The binder covers a largely hydrophobic stretch of β-strands, along with the helices and loops beside it, on a 2Fe-2S ferredoxin from Pirellulaceae. All structures and binding effects described here are computed predictions, not measurements.

Target sequence: MKDDAGARKSAAESPADRSGADRLAPLPKPDLKSARSRSKKLGLGPGQKVILMCMDRKTAKCASGKEMAAAWKHLKSRMKQWGLKSSKSNDSVRAMRVAVGCIGVCRGGPIMAVMPDGLWYGSCTPQVIDRILKEHVIDGRPVTSHLISPIDLA

Starting binder, a 91-residue minibinder and the initial working design: MSEREEELEEEFFREASRIVEKFLGGRIEEVFFLIPFDPNTFLVMFKASNGEVYALYFNKSSNLLMLFKVDPEYQDDDYSVQPFSSLESPQ

Predicted starting complex, target first:
């Protein structure tokens, strides 16, 4: 009603350190210390790549469920064979994989993304996955022929 | 020393919470992990107040935001993110 500080709510700015007037509330009490501890136990951190693979088999818009399952199985197998799992690192690159639901990429699957780079790949057959793991995840060179997002190479 | 890291992670959590409120209309109820790739880039996996699990990637430098729905039943690795509160009874 009389939100006397409310007149300046929702400035559309990018708020690096705005927190006071619009929504200073106690954080919901998720256990960030436990989450951080779990992340460290899994080897998750600044040097790790996180591979996201679209596994929305219910809609199967980007690829068939069989193609997506085969890609996932191949990714899992190759990461193990090449020692890329974070719990078994014997190299300078560690990786984690997470299956995610597809969020609007309608064709050209299986779909895979590599974080933190934020790059997306399409047509991720087993052969393409091997190239992504070797060239991008291990060597740091994106496989540009299969990118489906803007590329920003270092 | 680690006080700075905790401050950054809390800042990332607040930012994630604002994003979740804006795009999902709720809040983050449980964080499974949070990965600070650098001072401007993070990924967080969490349970939202709508009962669903998400992964959120945000890069503040490029203003690149990605929000992914996660189905715990698709995870089949020994490090699969099985929440303490067992979202869907790990299989």
């Amino acid at each position: 009603m009389k939100d006397d500080a409310g007149a300046r709510k929702s400035a559309a700015e990018s708020p690096a350190d705005r927190s006071g007037a619009d929504r200073l509330a106690p954080l919901p009490k998720p256990d960030l210390k436990s989450a951080r501890s779990r992340s460290k136990k899994l080897g998750l951190g600044p040097g790790q790549k996180v591979i996201l693979m679209c596994m929305d088999r219910k809609t199967a818009k980007c690829a068939s469920g069989k193609e997506m399952a085969a890609a996932w199985k191949h990714l899992k197998s190759r990461m193990k064979q090449w020692g890329l799992k974070s719990s078994k690192s014997n190299d300078s690159v560690r990786a984690m994989r997470v299956a995610v639901g597809c969020i609007g990429v309608c064709r050209g699957g299986p779909i895979m993304a590599v974080m933190p780079d934020g790059l997306w790949y399409g047509s991720c057959t087993p052969q393409v996955i091997d190239r992504i793991l070797k060239e991008h995840v291990i060597d740091g060179r994106p496989v540009t022929s299969h990118l489906i997002s803007p590329i920003d190479l270092a | 020393m680690s006080e700075r890291e905790e401050e950054l992670e809390e800042e990332f959590f607040r930012e994630a919470s604002r994003i979740v409120e804006k795009f999902l209309g709720g809040r983050i109820e449980e964080v499974f992990f949070l990965i600070p790739f650098d001072p401007n880039t993070f990924l967080v996996m969490f349970k939202a107040s709508n009962g669903e699990v998400y992964a959120l990637y945000f890069n503040k430098s490029s203003n690149l935001l990605m929000l992914f729905k996660v189905d715990p039943e698709y995870q089949d690795d020994d490090y699969s993110v099985q929440p303490f509160s067992s979202l869907e009874s790990p299989q």

Trial 1 is D78F, in a binder loop where Asp78 forms a salt bridge with target Lys85. Compared with the working design, it produces equivalent predicted binding. The phenylalanine only grazes target Arg38 and Leu42, so the bridge appears dispensable.

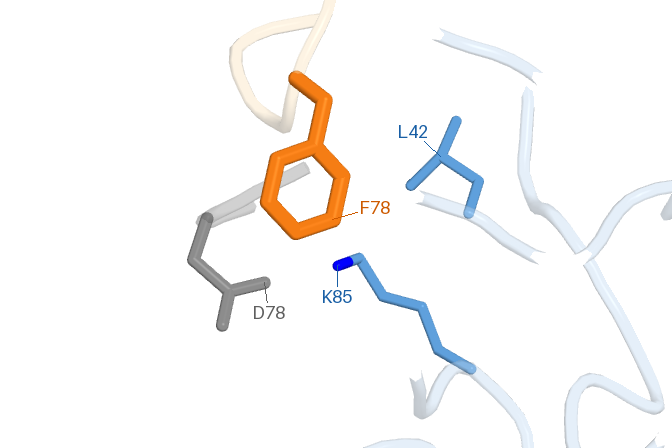
D78F with target Leu42 and Lys85, showing the old side chain in gray, the new one in orange and target residues in blue. These views use one predicted model apiece and draw its polar contacts as dashes; the discussion ignores those that don't recur across predictions.

Trial 2 is F68K, in the binder's fourth strand, where Phe68 packs against target Leu52, Val100, Ile103 and Trp120. It is predicted to bind as well as the working design. Lysine keeps Val100 and Ile103 and hydrogen-bonds to the target's Cys102 backbone. Its aliphatic stem and this bond may compensate for the ring.

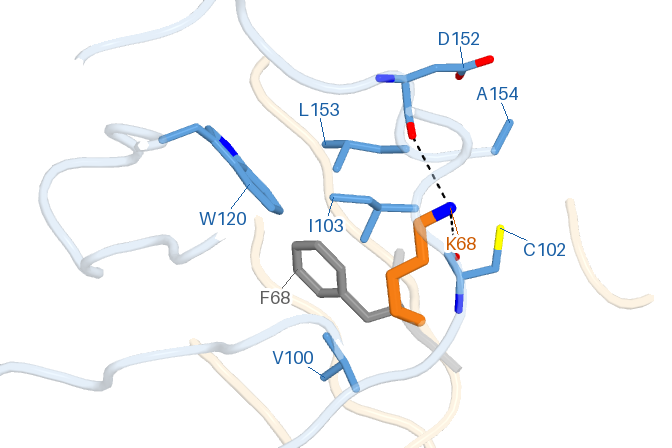
F68K with target Val100, Cys102, Ile103 and Trp120.

Trial 3, F37R, replaces a first-strand ring lying on target Val50, Met115 and Pro116. This form performs on a par with the working design in the model. The pose shifts, and arginine keeps Pro116, bonds to the target's Asp117 backbone and pairs with its Asp152, apparently an even trade of packing for polar contacts.

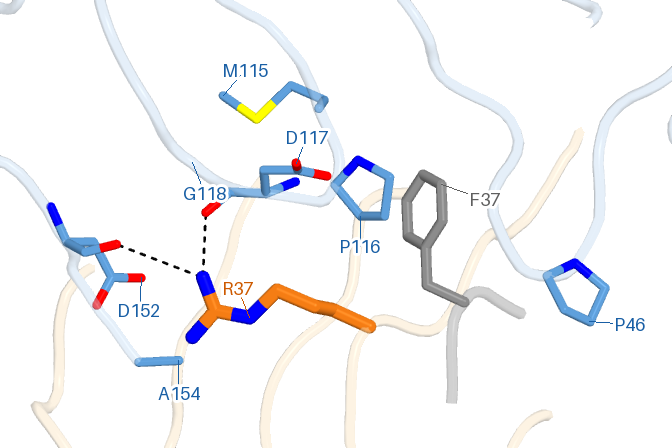
F37R with target Met115, Pro116, Asp117 and Asp152.

Trial 4 combines E11F and Y79I. The binder's helical Glu11 has no lasting target contact, while its loop residue Tyr79 rests on target Leu42 and Met96 and hydrogen-bonds to the Arg97 backbone. Predicted binding matches that of the working design. Phe11 stays unengaged and Ile79 keeps only Met96, suggesting that the tyrosine's other contacts are expendable.

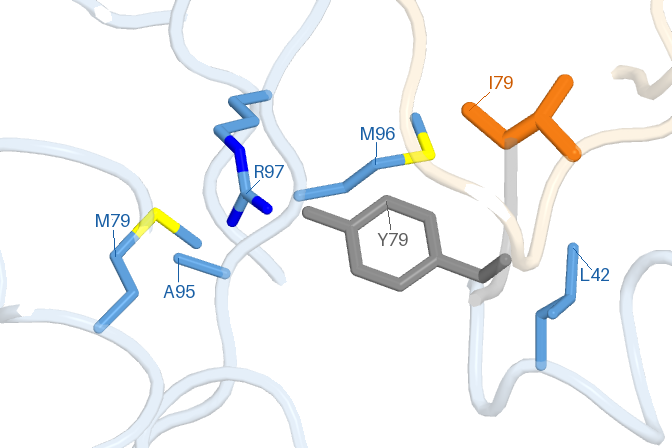
Y79I with target Leu42, Met96 and Arg97.

Trial 5 makes E6H and E10F in the binder's first helix, where the glutamates brush target Arg36 and Leu32, respectively. The computed result is a neutral change. His6 hydrogen-bonds to target Arg36 and Phe10 reaches target Pro30, but the pose shifts and binder residues 76, 78 and 79 lose contacts, perhaps cancelling any gain.

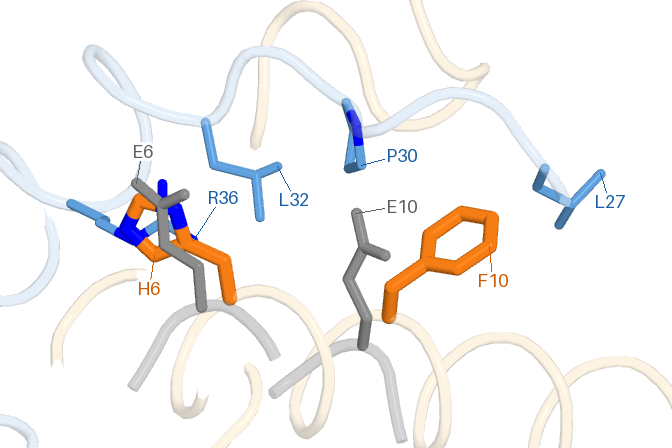
E6H and E10F with target Pro30, Leu32 and Arg36.

Trial 6 is F32P, at a first-strand residue whose backbone hydrogen-bonds to target Arg38. It leaves predicted binding equivalent to the working design's. That bond disappears, but in the shifted pose binder Asp71 pairs with target Arg57, which may help offset the loss.

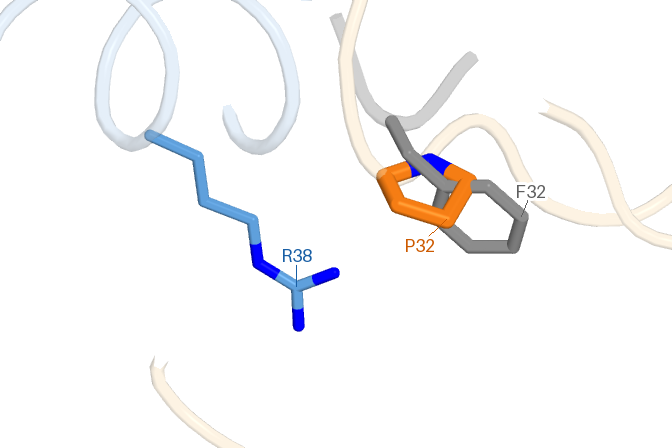
F32P with target Arg38.

Trial 7 pairs L43Q with Y74N. Binder Leu43, in the second strand, lightly contacts target Val50 and Met115, and the loop residue Tyr74 packs against target Met55. The pair is predicted to bind far worse than the working design, and no reliable pose emerges. Both mutations put polar amides beside nonpolar surface, a plausible cost, though either could be responsible.

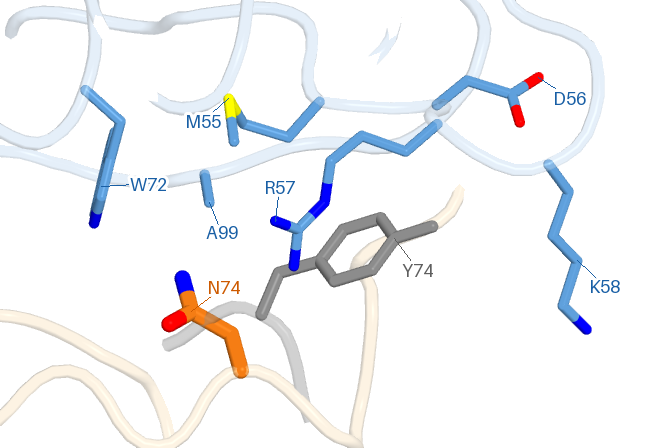
Y74N with target Met55, Trp72 and Ala99.

Trial 8 combines F13L and F68Y. Binder Phe13, in the first helix, covers target Pro28, Pro30 and Leu32, while Phe68 meets the patch around target Val100. In the model, this form performs worse than the working design. Leu13 loses Pro28, Tyr68 keeps the old ring's partners, and the pose shifts, breaking binder Phe32's bond to target Arg38. Reduced helix packing or an awkward hydroxyl could explain the decline.

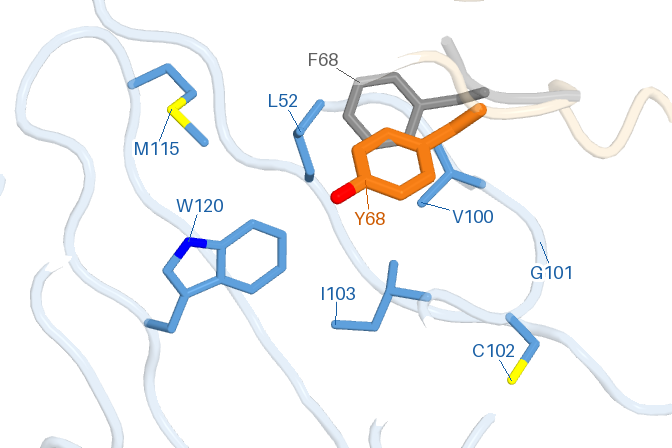
F68Y with target Leu52, Val100, Ile103 and Trp120.

Trial 9 is F68L, again replacing the ring against target Leu52, Val100, Ile103 and Trp120. Predicted binding is better than that of the working design, and F68L is carried forward. Leucine touches just Val100 and Ile103, while binder Leu43 and Val70 gain packing and Asp71 pairs with target Arg57. Those gains also appear in neutral trials, so the contacts alone do not explain the result. A compact, nonpolar side chain may simply fit better than a ring or a charged lysine.

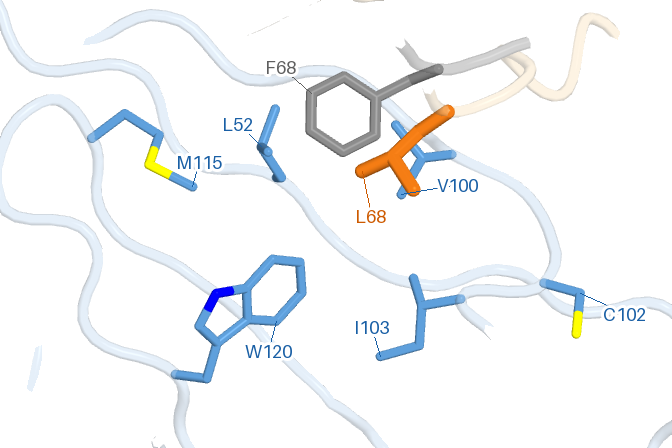
F68L with target Leu52, Val100, Ile103 and Trp120.

Trial 10 makes Y57F and Q82P. Binder Tyr57, in the third strand, packs against target Met115 and Pro116 and hydrogen-bonds to the latter's backbone, whereas Gln82, in a loop, makes no sustained contact. The computed result is an improvement, and both join the working design. Phe57 keeps the packing without the bond, Pro82 remains unengaged, and binder Phe33 gains target Arg38 and Leu42. Shedding a hydroxyl that is costly to bury might help, as might stiffening the loop, but the effects cannot be separated.

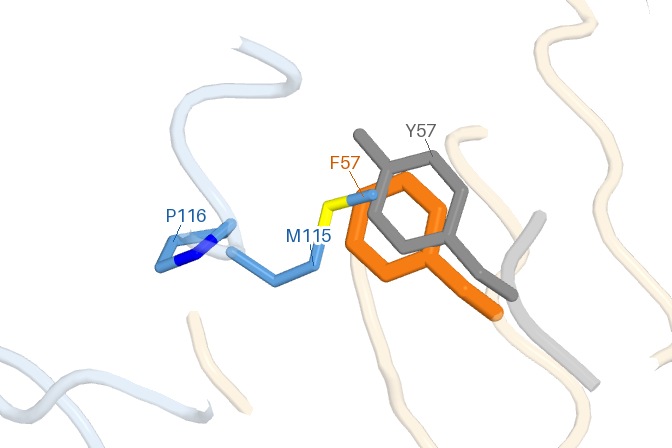
Y57F with target Met115 and Pro116.

Trial 11 combines E9W and P36Q. The binder's helical Glu9 forms a salt bridge with target Arg36, and Pro36, in its first strand, skims target Gly45 and Pro46. The pair produces predicted binding equivalent to the working design's. Gln36 stays marginal, while Trp9 lies against the arginine, possibly substituting a cation–π interaction for the bridge.

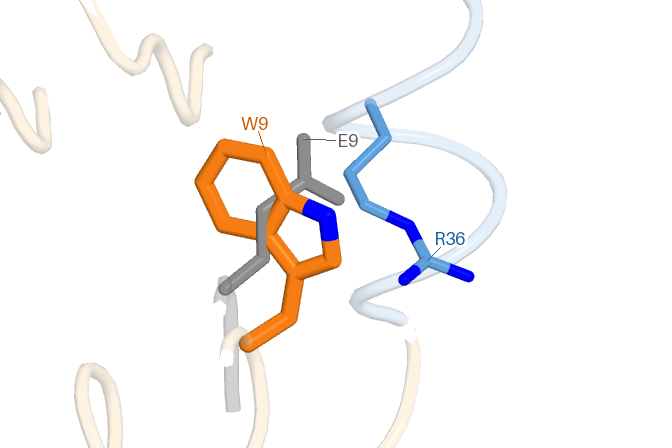
E9W with target Arg36.

Trial 12 pairs F13Y with R27K. Binder Phe13 now covers target Pro30 and Leu32, and the loop residue Arg27 leans on target Leu27. The variant is expected to bind as well as the working design. Both conservative replacements keep the same partners, which probably explains the tie.

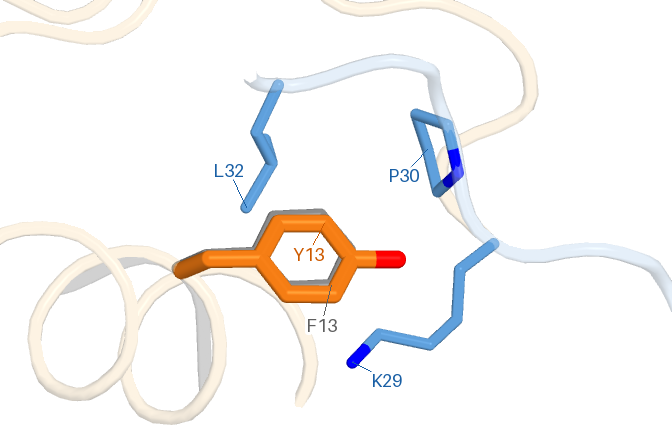
F13Y with target Pro30 and Leu32.

Trial 13 makes Y79D and V81I. Binder Tyr79 contacts target Leu42, Met96 and Arg97, while nearby Val81 has no stable partner. The modelled variant performs on a par with the working design. Asp79 forms a salt bridge with target Arg97, and Ile81 takes over Leu42 and Met96, so the loop seems able to redistribute its packing.

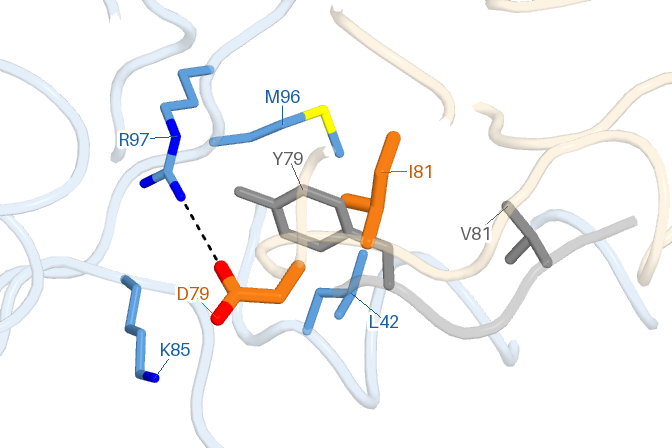
Y79D and V81I with target Leu42, Met96 and Arg97.

Trial 14 combines P36V, at the light contact with target Gly45 and Pro46, and Y79W, replacing the ring on target Leu42, Met96 and Arg97. Predicted binding is level with that of the working design. Val36 remains peripheral and Trp79 keeps only Met96, so the larger ring apparently finds no extra surface.

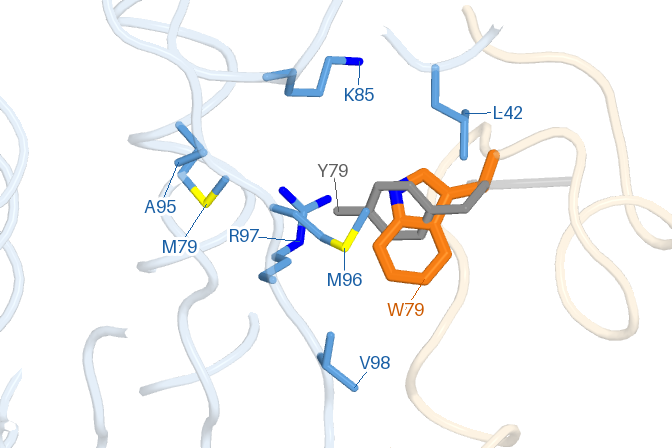
Y79W with target Leu42, Met96 and Arg97.

Trial 15 pairs L34K with F57L. The backbone of binder Leu34, in the first strand, hydrogen-bonds to target Ser39, and Phe57 covers target Met115 and Pro116. The prediction is a large setback, with no dependable pose. Lysine may be unwelcome near the target's arginine-rich helix, or leucine may underfill the ring's site; neither is tested alone.

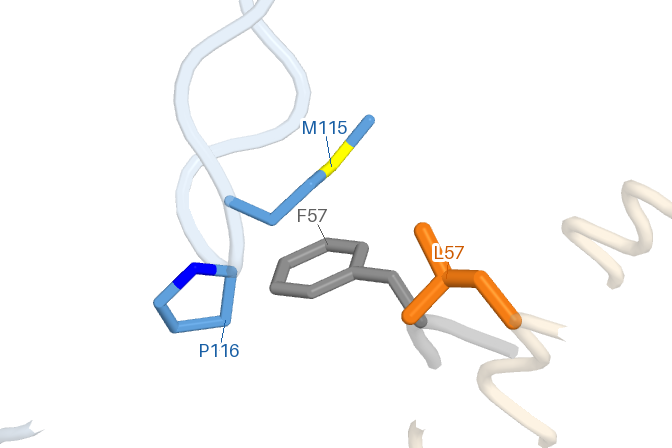
F57L with target Met115 and Pro116.

Trial 16 makes P36I and D71I. Binder Pro36 skims target Gly45 and Pro46. The loop residue Asp71 pairs with target Arg57, touches target Ala99 and shares a backbone hydrogen bond with it. The mutations produce tighter predicted binding than the working design, and both are kept. Ile36 stays marginal, while Ile71 keeps the backbone bond and packs against target Met55, Ala99, Val100 and Gly101. This nonpolar burial plausibly outweighs the lost salt bridge, although D71I is not isolated.

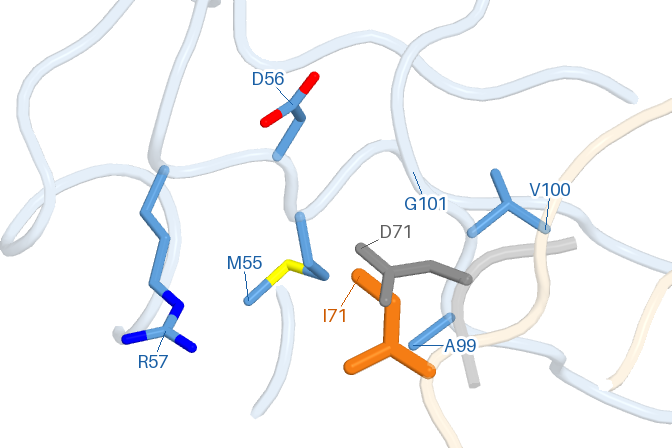
D71I with target Met55, Arg57, Ala99, Val100 and Gly101.

Trial 17 is R27Y, where the binder's arginine rests on target Leu27. It is predicted to bind as well as the working design and is not kept. Tyrosine meets the same leucine, suggesting that this contact needs only some nonpolar surface.

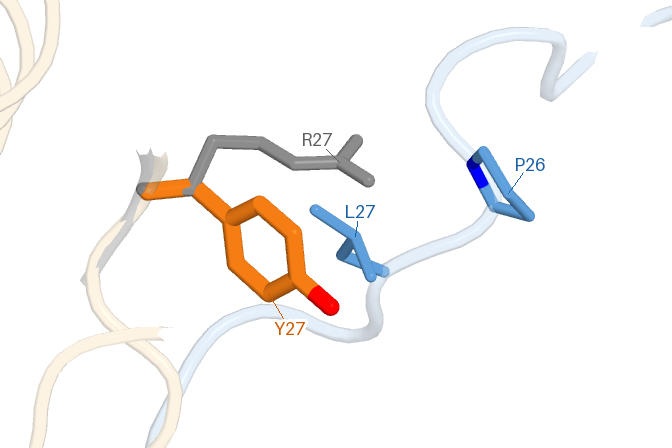
R27Y with target Pro26 and Leu27.

The best design carries P36I, Y57F, F68L, D71I and Q82P. It has a confidently modelled interface and is predicted to bind far better than the starting binder.

Final sequence: MSEREEELEEEFFREASRIVEKFLGGRIEEVFFLIIFDPNTFLVMFKASNGEVYALFFNKSSNLLMLLKVIPEYQDDDYSVPPFSSLESPQ

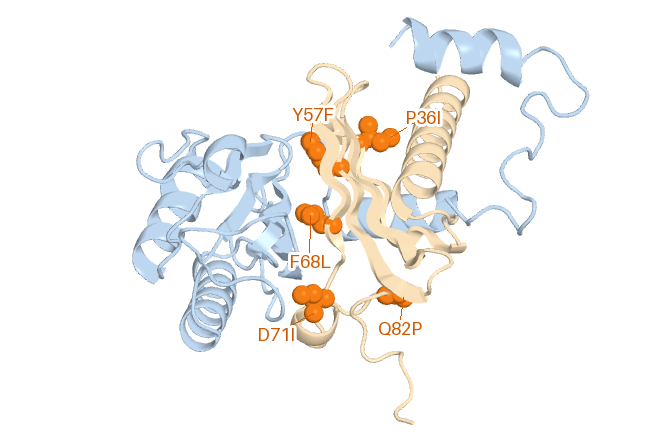
The final complex, with the target in pale blue, the binder in pale orange and side chains that differ from the start as orange spheres.

Against this target, the predictions favor well-fitted nonpolar side chains on and beside the binder's sheet. The clearest preference is leucine at binder position 68, against target Val100 and Ile103. With support only from paired mutations, they also favor Phe57 over target Met115 and Pro116, and Ile71 by target Met55 and Ala99. The accompanying Ile36 and Pro82 have no clear interface role. Backbone hydrogen bonds from binder residues 34, 69 and 71 to target Ser39, Gly101 and Ala99 appear to hold this packing in register, and an aromatic at binder position 13 covers target Pro30 and Leu32.

Binder positions 9, 27, 37, 78 and 79 tolerate quite different chemistry, and adding bulk or salt bridges there brings no predicted gain. The combinations to avoid are L43Q with Y74N, L34K with F57L and, less severely, F13L with F68Y. Until those pairs are separated, the predictions favor keeping Leu34 and Leu43 nonpolar and retaining the rings at binder positions 13, 57 and 74.